The target is a resolvase/invertase-type recombinase catalytic domain-containing protein from Verrucomicrobiota, possibly just one domain of it: MQAPNVIGYVRCSEAGDVIEQEGNEVDVLANVIVYFQQIAVLIGESFGLEHFHEAQIQGKSLTVVCIPLNNEVVGVILNSRARVNEIVTQMRVILNIS

The starting binder was a nanobody: QVQLQESGGGLVQPGGSLRLSCAASGDISSISRVGWYRQAPGHQRELVAVKRKDGITYYTESVKGRFTISRDNARKMVYLQMNSLKPEDTAVYYCNARNVSFSGDFLNFTDYWGQGTQVTVSS

Folding the sequences together gives this model.
Amino acid sequence: MQAPNVIGYVRCSEAGDVIEQEGNEVDVLANVIVYFQQIAVLIGESFGLEHFHEAQIQGKSLTVVCIPLNNEVVGVILNSRARVNEIVTQMRVILNIS
Amino acid sequence: QVQLQESGGGLVQPGGSLRLSCAASGDISSISRVGWYRQAPGHQRELVAVKRKDGITYYTESVKGRFTISRDNARKMVYLQMNSLKPEDTAVYYCNARNVSFSGDFLNFTDYWGQGTQVTVSS
Repeated sequence: MQAPNVIGYVRCSEAGDVIEQEGNEVDVLANVIVYFQQIAVLIGESFGLEHFHEAQIQGKSLTVVCIPLNNEVVGVILNSRARVNEIVTQMRVILNIS
Repeated sequence: QVQLQESGGGLVQPGGSLRLSCAASGDISSISRVGWYRQAPGHQRELVAVKRKDGITYYTESVKGRFTISRDNARKMVYLQMNSLKPEDTAVYYCNARNVSFSGDFLNFTDYWGQGTQVTVSS
């Protein structure tokens, strides 16, 4: 069996409280996701982007994605082989349904 | 398949207390989280409290220190103790259970909702 492309998921309040998590490496992401969002906001403002849609950090084996959601932030940990755009698009659909 | 049924709502004076109960039709111990939402007239449904399967809780800021979520896995019950109630707490309260899973390339949510119970706080 092949390893899944979505490895972990975390959803935090703006204050950093973990509302929901599932999967692997999620404690690591939960500890830093609010700072990741804050940096992404500062970068977006510096370049006049208004509201950033997502931010990604890609490494050799993993990709970490930060997605803002109203007064919350969502983090996703993906396998490096993942089709990031497809997964993020699907997640945006699911998050609005919930 | 899980069915949820809330009870315990009613009319209460400001400063009063209510305890909401949510009965589940099946085992909820392995579900990623259980929680309570509320919806006031003219407002979107908002998250109130969460209890994760690992036991950690979350509360929205406006209810911290006043509300307490708990669960009894043996009886398949979820509770919301609401103290120091305010008129702003008036809403229909919904019990929710959500399971989060991964299926190949995708993240999946399975949500179960109760039908709601009215809480009215009037001066």

Residues are numbered sequentially along each chain, not by an antibody scheme. All structures and changes in binding described here were computed, and none was checked by experiment.

The site had a greasy part and an acidic part. The nanobody's CDR3 loop laid hydrophobic side chains against the target's Val6, strand residue Tyr9, and helix residues Met91 and Ile94. Nearby, the binder's Arg33 and Arg98 formed salt bridges with the target's Glu20, and its Lys64 paired with the target's Asp17.

## Mutant 1: S101D

Ser101, in the binder's CDR3, had no steady contact with the target. With aspartate there, the mutant ranked better and became the running best. Asp101 made no steady contact either. Elsewhere, the binder's Phe106 gained packing on the target's Ile87, while its Asp105 lost a hydrogen bond to Asn5. The contacts leave the gain unexplained.

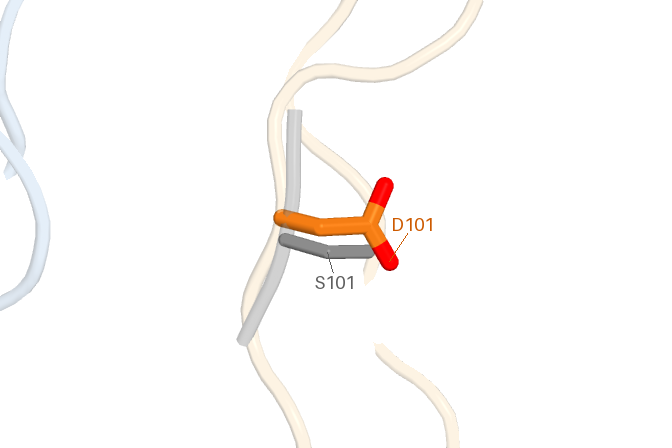
S101D, with the old side chain in gray and the new in orange; target residues, blue in close-ups, are too distant to appear here. Here and below, any dashes link polar atoms that lie close in one sampled model; only those that persist from model to model count as bonds in the text.

## Mutant 2: R52D

Arg52 in CDR2 lay against the target's Val18 and Gln21. Reversing its charge gave a better predicted binder, and the swap was kept. Asp52 only grazed Gln21, while the binder's Val100 picked up contact with the target's Glu20. Removing a bulky arginine that formed no salt bridge may have let its neighbors settle.

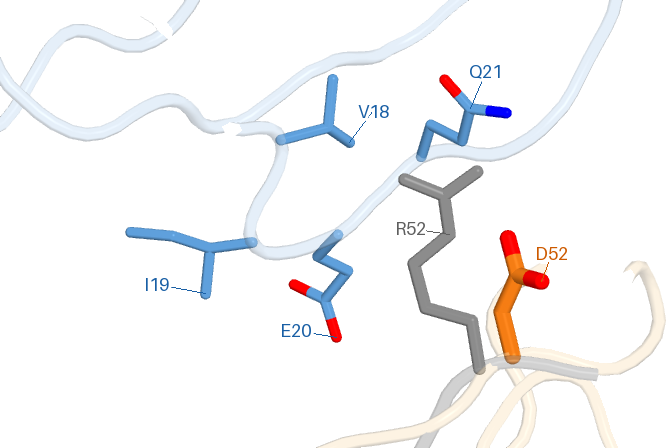
R52D beside target residues Val18, Ile19, Glu20 and Gln21.

## Mutant 3: R33I and R98F

Arg33 in CDR1 and Arg98 in CDR3, both salt-bridged to the target's Glu20, were swapped together for hydrophobic residues. This mutant ranked far worse than the running best and was dropped. The nanobody took a different pose, with Ile33 on the target's Tyr35, Gln38 and Leu42, and Phe98 on Val34, Tyr35 and Gln38. The salt bridges probably helped fix the original orientation, though the double swap cannot separate their roles.

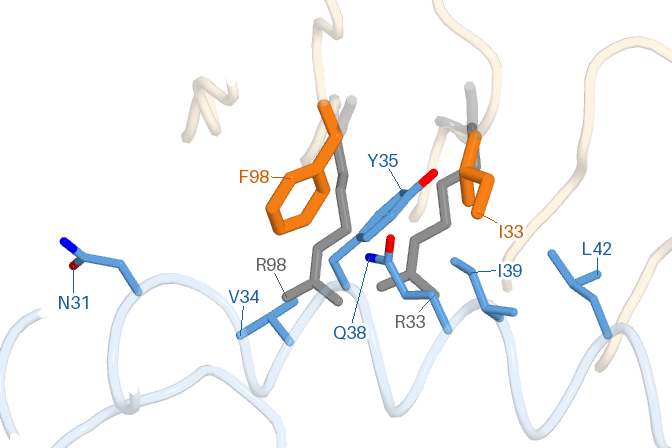
R33I and R98F, with the old binder laid onto the new pose near target residues Val34, Tyr35, Gln38 and Leu42.

## Mutant 4: L107I

In CDR3, Leu107 touched the target's Tyr9, Met91 and Ile94 and made a backbone hydrogen bond to Gln90. Its isomer isoleucine ranked better and was carried forward. Ile107 kept that bond and the Tyr9 and Met91 contacts, but traded Ile94 for Val6 and Val76. Neighboring CDR3 contacts also shuffled. Branching closer to the backbone seems to suit this hydrophobic pocket.

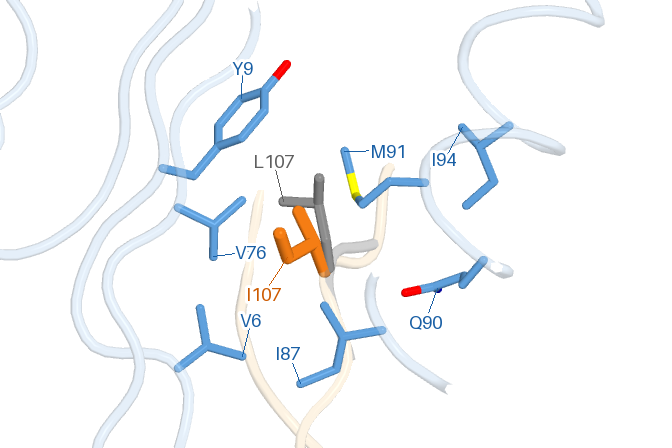
L107I among target residues Val6, Tyr9, Val76, Gln90, Met91 and Ile94.

## Mutant 5: V100L

Val100 in CDR3 rested on the target's Glu22. Lengthening it to leucine made a poorer predicted binder, so valine stayed. Leu100 reached Tyr9 as well as Glu22, but the binder's Phe102 lost the target's Pro4, and its Asp105 lost a hydrogen bond to the Asn5 backbone. The extra bulk may have nudged the loop out of place.

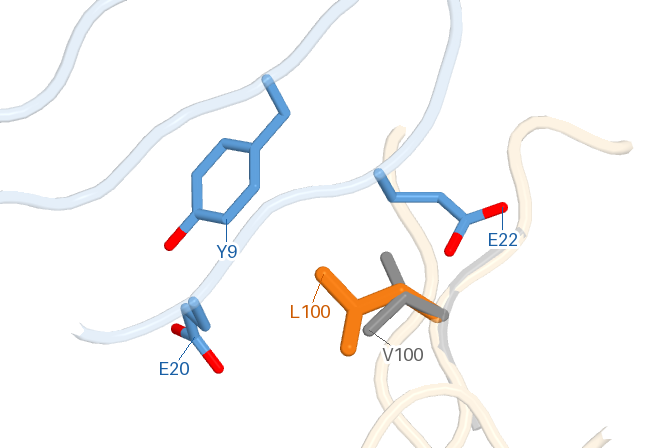
V100L with target residues Tyr9, Glu20 and Glu22.

## Mutant 6: V50S

Val50 in CDR2, which only brushed the target's Ile19, was swapped for serine. The ranking was essentially unchanged, and the running best kept valine. Ser50 formed a hydrogen bond to the Ile19 backbone, while the binder's Glu61 came close to the target's like-charged Asp17. That repulsion, or the cost of stripping water from a hydroxyl, may have offset the new bond.

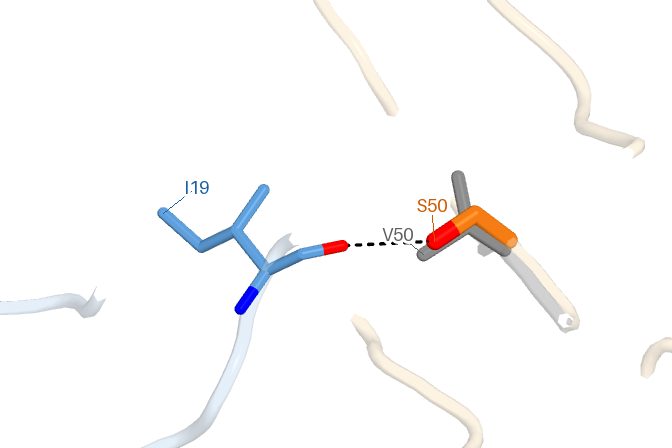
V50S next to the target's Ile19.

## Mutant 7: V100A

This swap trimmed the binder's Val100, on the target's Glu22, to alanine. The mutant ranked far worse and was set aside. Ala100 still touched Glu22, but the binder's Phe102 came off the target's Tyr9, and its Asp105 lost contacts with Asn5. Together with the leucine result, this suggests that valine's size and shape brace the loop.

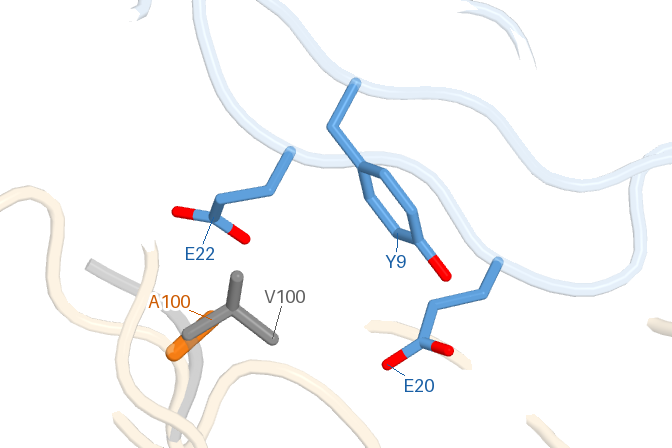
V100A with target residues Tyr9, Glu20 and Glu22.

## Mutant 8: F109N

Phe109 in CDR3 nestled against the target's Tyr9, Met91 and Ile94. Asparagine in its place gave a much poorer predicted binder and was not kept. Asn109 held on to Ile94 alone, the pose shifted, and the binder's Ser32 and Val100 lost the target's Glu22. A small polar amide probably could not cover the greasy surface as the ring had, and new loop contacts with the target's Asn5 and Arg83 did not compensate.

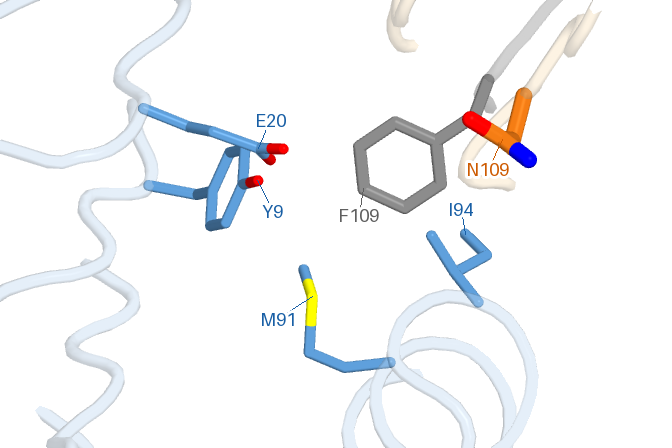
F109N among target residues Tyr9, Glu20, Met91 and Ile94.

## Mutant 9: V50D

Aspartate replaced the binder's Val50, at the fringe of the target's Ile19. The mutant ranked worse, leaving the running best unchanged. Asp50 made the same glancing contact, so packing offers no explanation. A negative charge may be unwelcome near the target's Asp17 and Glu20.

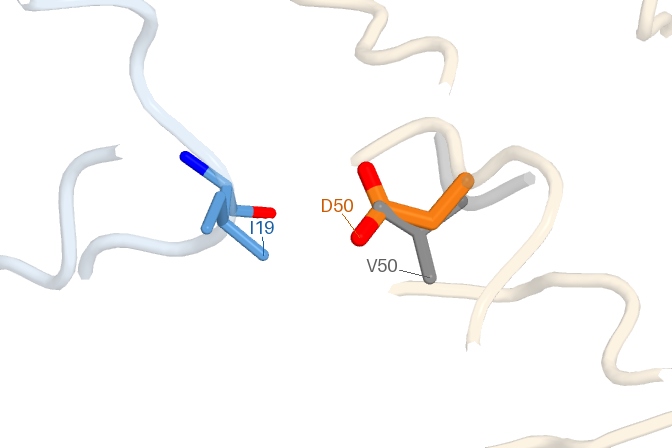
V50D next to the target's Ile19.

## Mutant 10: I107T

The binder's Ile107 sat among the target's Val6, Tyr9, Val76 and Met91, with its backbone bonded to Gln90. Threonine ranked far worse and was discarded. Thr107 touched only Met91 and Ile94, and the backbone hydrogen bond was gone. Threonine branches like isoleucine, but is probably too small and polar for this pocket.

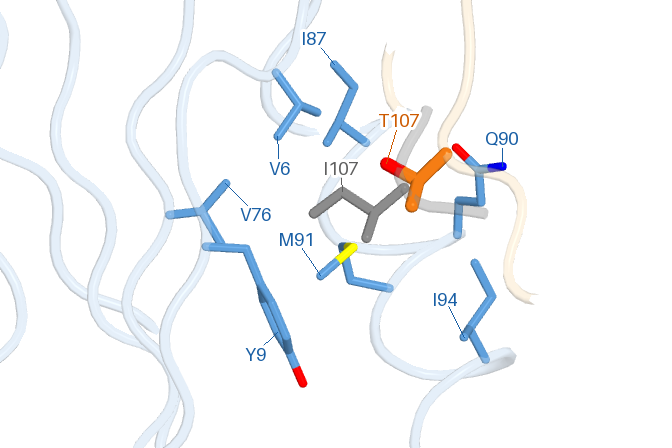
I107T among target residues Val6, Tyr9, Val76, Gln90, Met91 and Ile94.

## Mutant 11: I107Y

Next, the binder's Ile107 gave way to tyrosine in the same pocket of Val6, Tyr9, Val76 and Met91. The result was a much poorer predicted binder, and isoleucine remained. The complex could not be modelled reliably, so there were no new contacts to interpret. The long aromatic side chain may simply not fit.

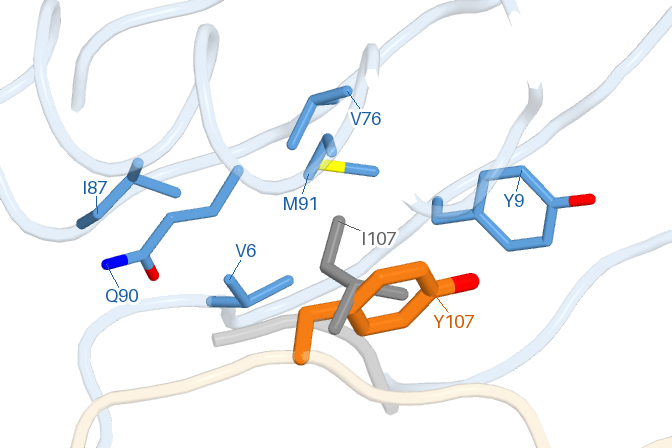
I107Y with target residues Val6, Tyr9, Val76, Ile87, Gln90 and Met91.

## Mutant 12: R98N

The binder's Arg98 formed a salt bridge with the target's Glu20, but also lay near its positively charged Arg11. With neutral asparagine there, the mutant ranked far worse and was dropped. No trustworthy pose emerged. The likely reading is that the attraction to Glu20 mattered more than any repulsion from Arg11.

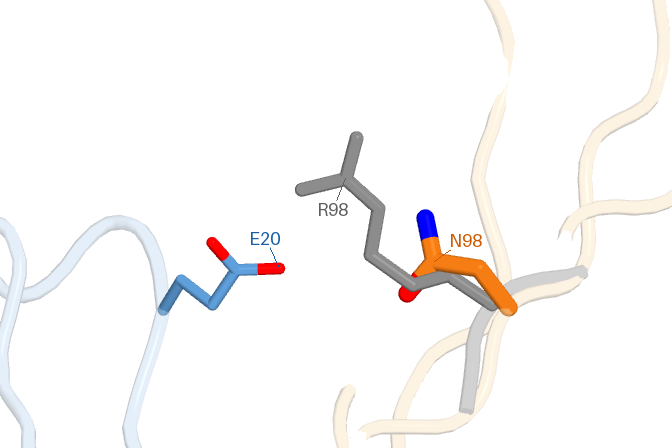
R98N, laid onto the earlier design's pose beside the target's Glu20.

## Mutant 13: F109W

The binder's Phe109, against the target's Tyr9, Met91 and Ile94, was enlarged to tryptophan. This ranked far worse, so phenylalanine stayed. Trp109 touched the same residues, but the binder's Ile107 lost the target's Val76, and its Asp105 lost contacts with Asn5. The bigger ring may have pried the adjoining loop away.

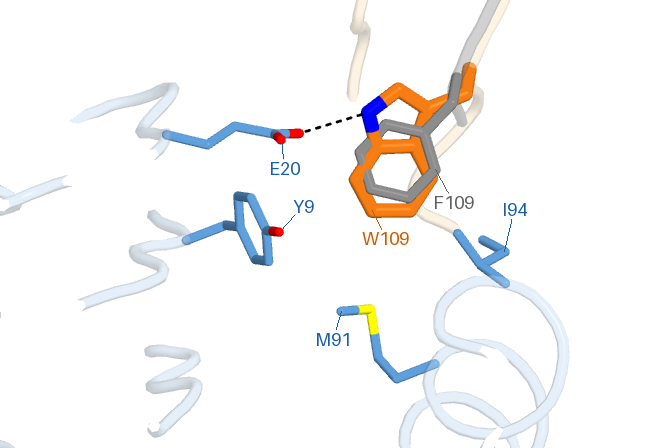
F109W among target residues Tyr9, Glu20, Met91 and Ile94.

## Mutant 14: V50W

Tryptophan was also tried in place of the binder's Val50, which skimmed the target's Ile19. It made a much poorer predicted binder and was not retained. Trp50 pressed against Ile19 and Glu20, so lost contacts do not explain the drop. One possibility is that it crowded the area where the binder's arginines met Glu20.

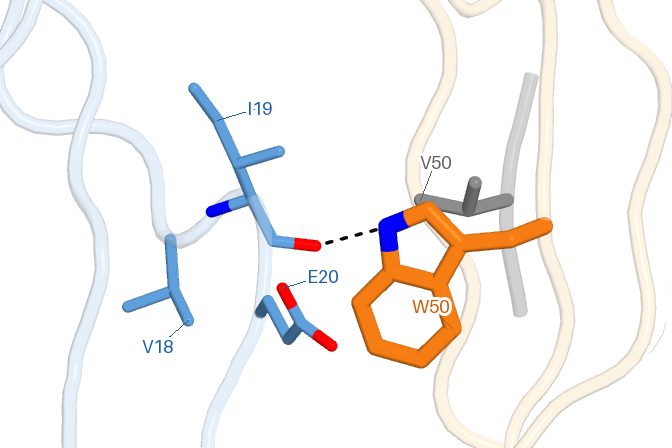
V50W beside target residues Val18, Ile19 and Glu20.

## Mutant 15: S32G and S103Y

Ser32 in CDR1 hydrogen-bonded to the target's Glu22, while Ser103 in CDR3 had no lasting target contact. Swapped to glycine and tyrosine respectively, they gave a mutant that ranked better and became the running best. Gly32 made no steady contact, and Tyr103 only grazed the target's Gln2, Ala3 and Pro4.

The binder's Gly104, however, gained backbone-to-backbone hydrogen bonds with the target's Ala3 and Asn5, and its Val100 regained Glu20. Some CDR3 contacts with Pro4 and Asn5 were lost. The backbone pairing could explain the gain, but neither swap can be credited alone.

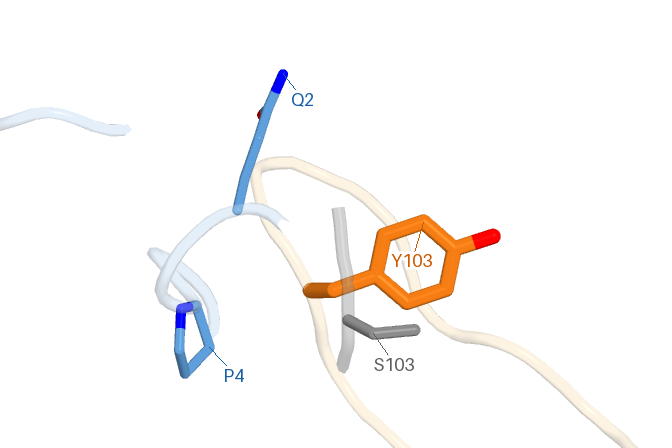
S103Y near target residues Gln2 and Pro4.

## Mutant 16: I107L

The binder's Ile107, still against the target's Val6, Tyr9, Val76 and Met91, was returned to leucine. The reversion ranked worse and was not kept. Leu107 preserved the backbone bond to Gln90 and most of the packing, but touched Ile87 instead of Val76. Both comparisons with leucine thus favored isoleucine, perhaps for its reach toward Val76.

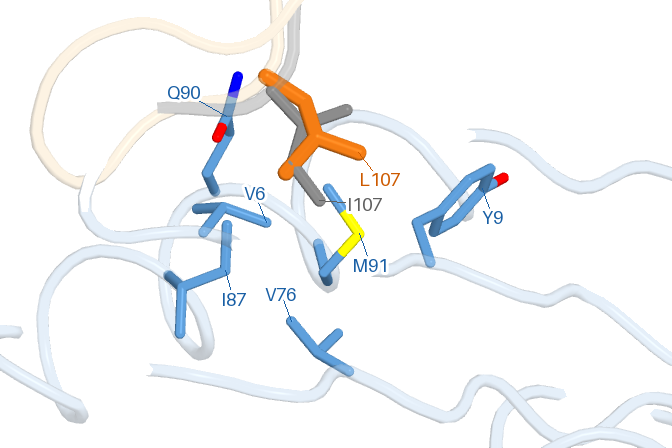
I107L among target residues Val6, Tyr9, Val76, Ile87, Gln90 and Met91.

## Mutant 17: R33P

Arg33 in CDR1 lay along the target's Glu20 and formed a salt bridge with it. Proline there produced a much poorer predicted binder, and the running best stood. Pro33 still touched Glu20 but could not pair with its charge. The binder's Tyr58 and Val100 also lost the target's Ser13 and Glu20, respectively. The missing salt bridge and proline's rigid backbone may both have contributed.

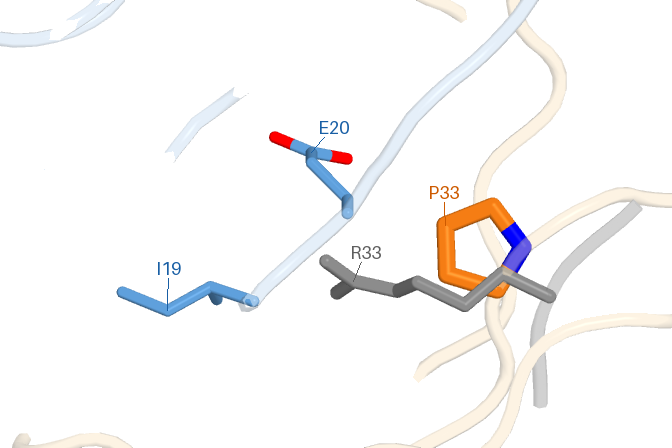
R33P beside target residues Ile19 and Glu20.

## The final design

The overall best was mutant 15, which carried S32G, R52D, S101D, S103Y and L107I. It ranked far better than the starting nanobody, and its interface was modelled with confidence.

Its sequence was: QVQLQESGGGLVQPGGSLRLSCAASGDISSIGRVGWYRQAPGHQRELVAVKDKDGITYYTESVKGRFTISRDNARKMVYLQMNSLKPEDTAVYYCNARNVDFYGDFINFTDYWGQGTQVTVSS

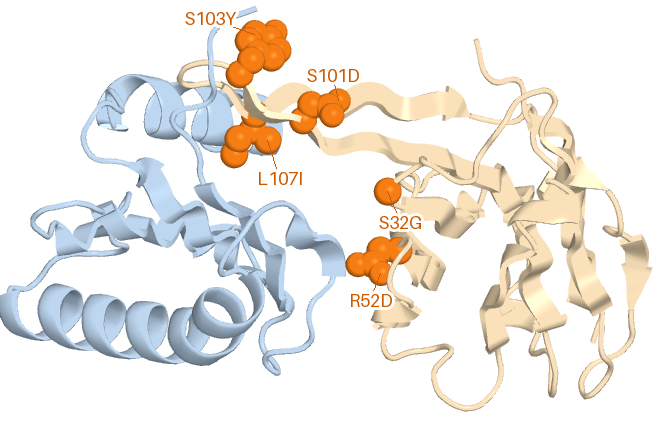
The final complex, with the target in pale blue, the binder in pale orange, and side chains that differ from the start as orange spheres.

## What this target wants

On the hydrophobic side, the predictions favor a closely fitted CDR3. That means isoleucine at 107 for the target's pocket of Val6, Tyr9, Val76 and Met91, phenylalanine at 109 over Tyr9, Met91 and Ile94, and valine at 100 beside Glu20 and Glu22. Both larger and smaller replacements ranked worse at each position.

On the acidic side, they favor arginines at binder positions 33 and 98, paired with the target's Glu20. Positive charge was not favored everywhere, since aspartate outranked arginine at 52. Binder position 50 suited a small, neutral residue, either valine or serine.

The best model also had Asp101, the Gly32 and Tyr103 pair, and backbone bonds from Gly104 to the target's Ala3 and Asn5. The binder's Tyr58, Phe102 and Phe106 added packing, and its Lys53 and Lys64 added salt bridges, although no swap tested them.

The predictions argue against removing the arginines that hold Glu20, putting polar or oversized side chains at 107 or 109, and placing bulk or negative charge at 50.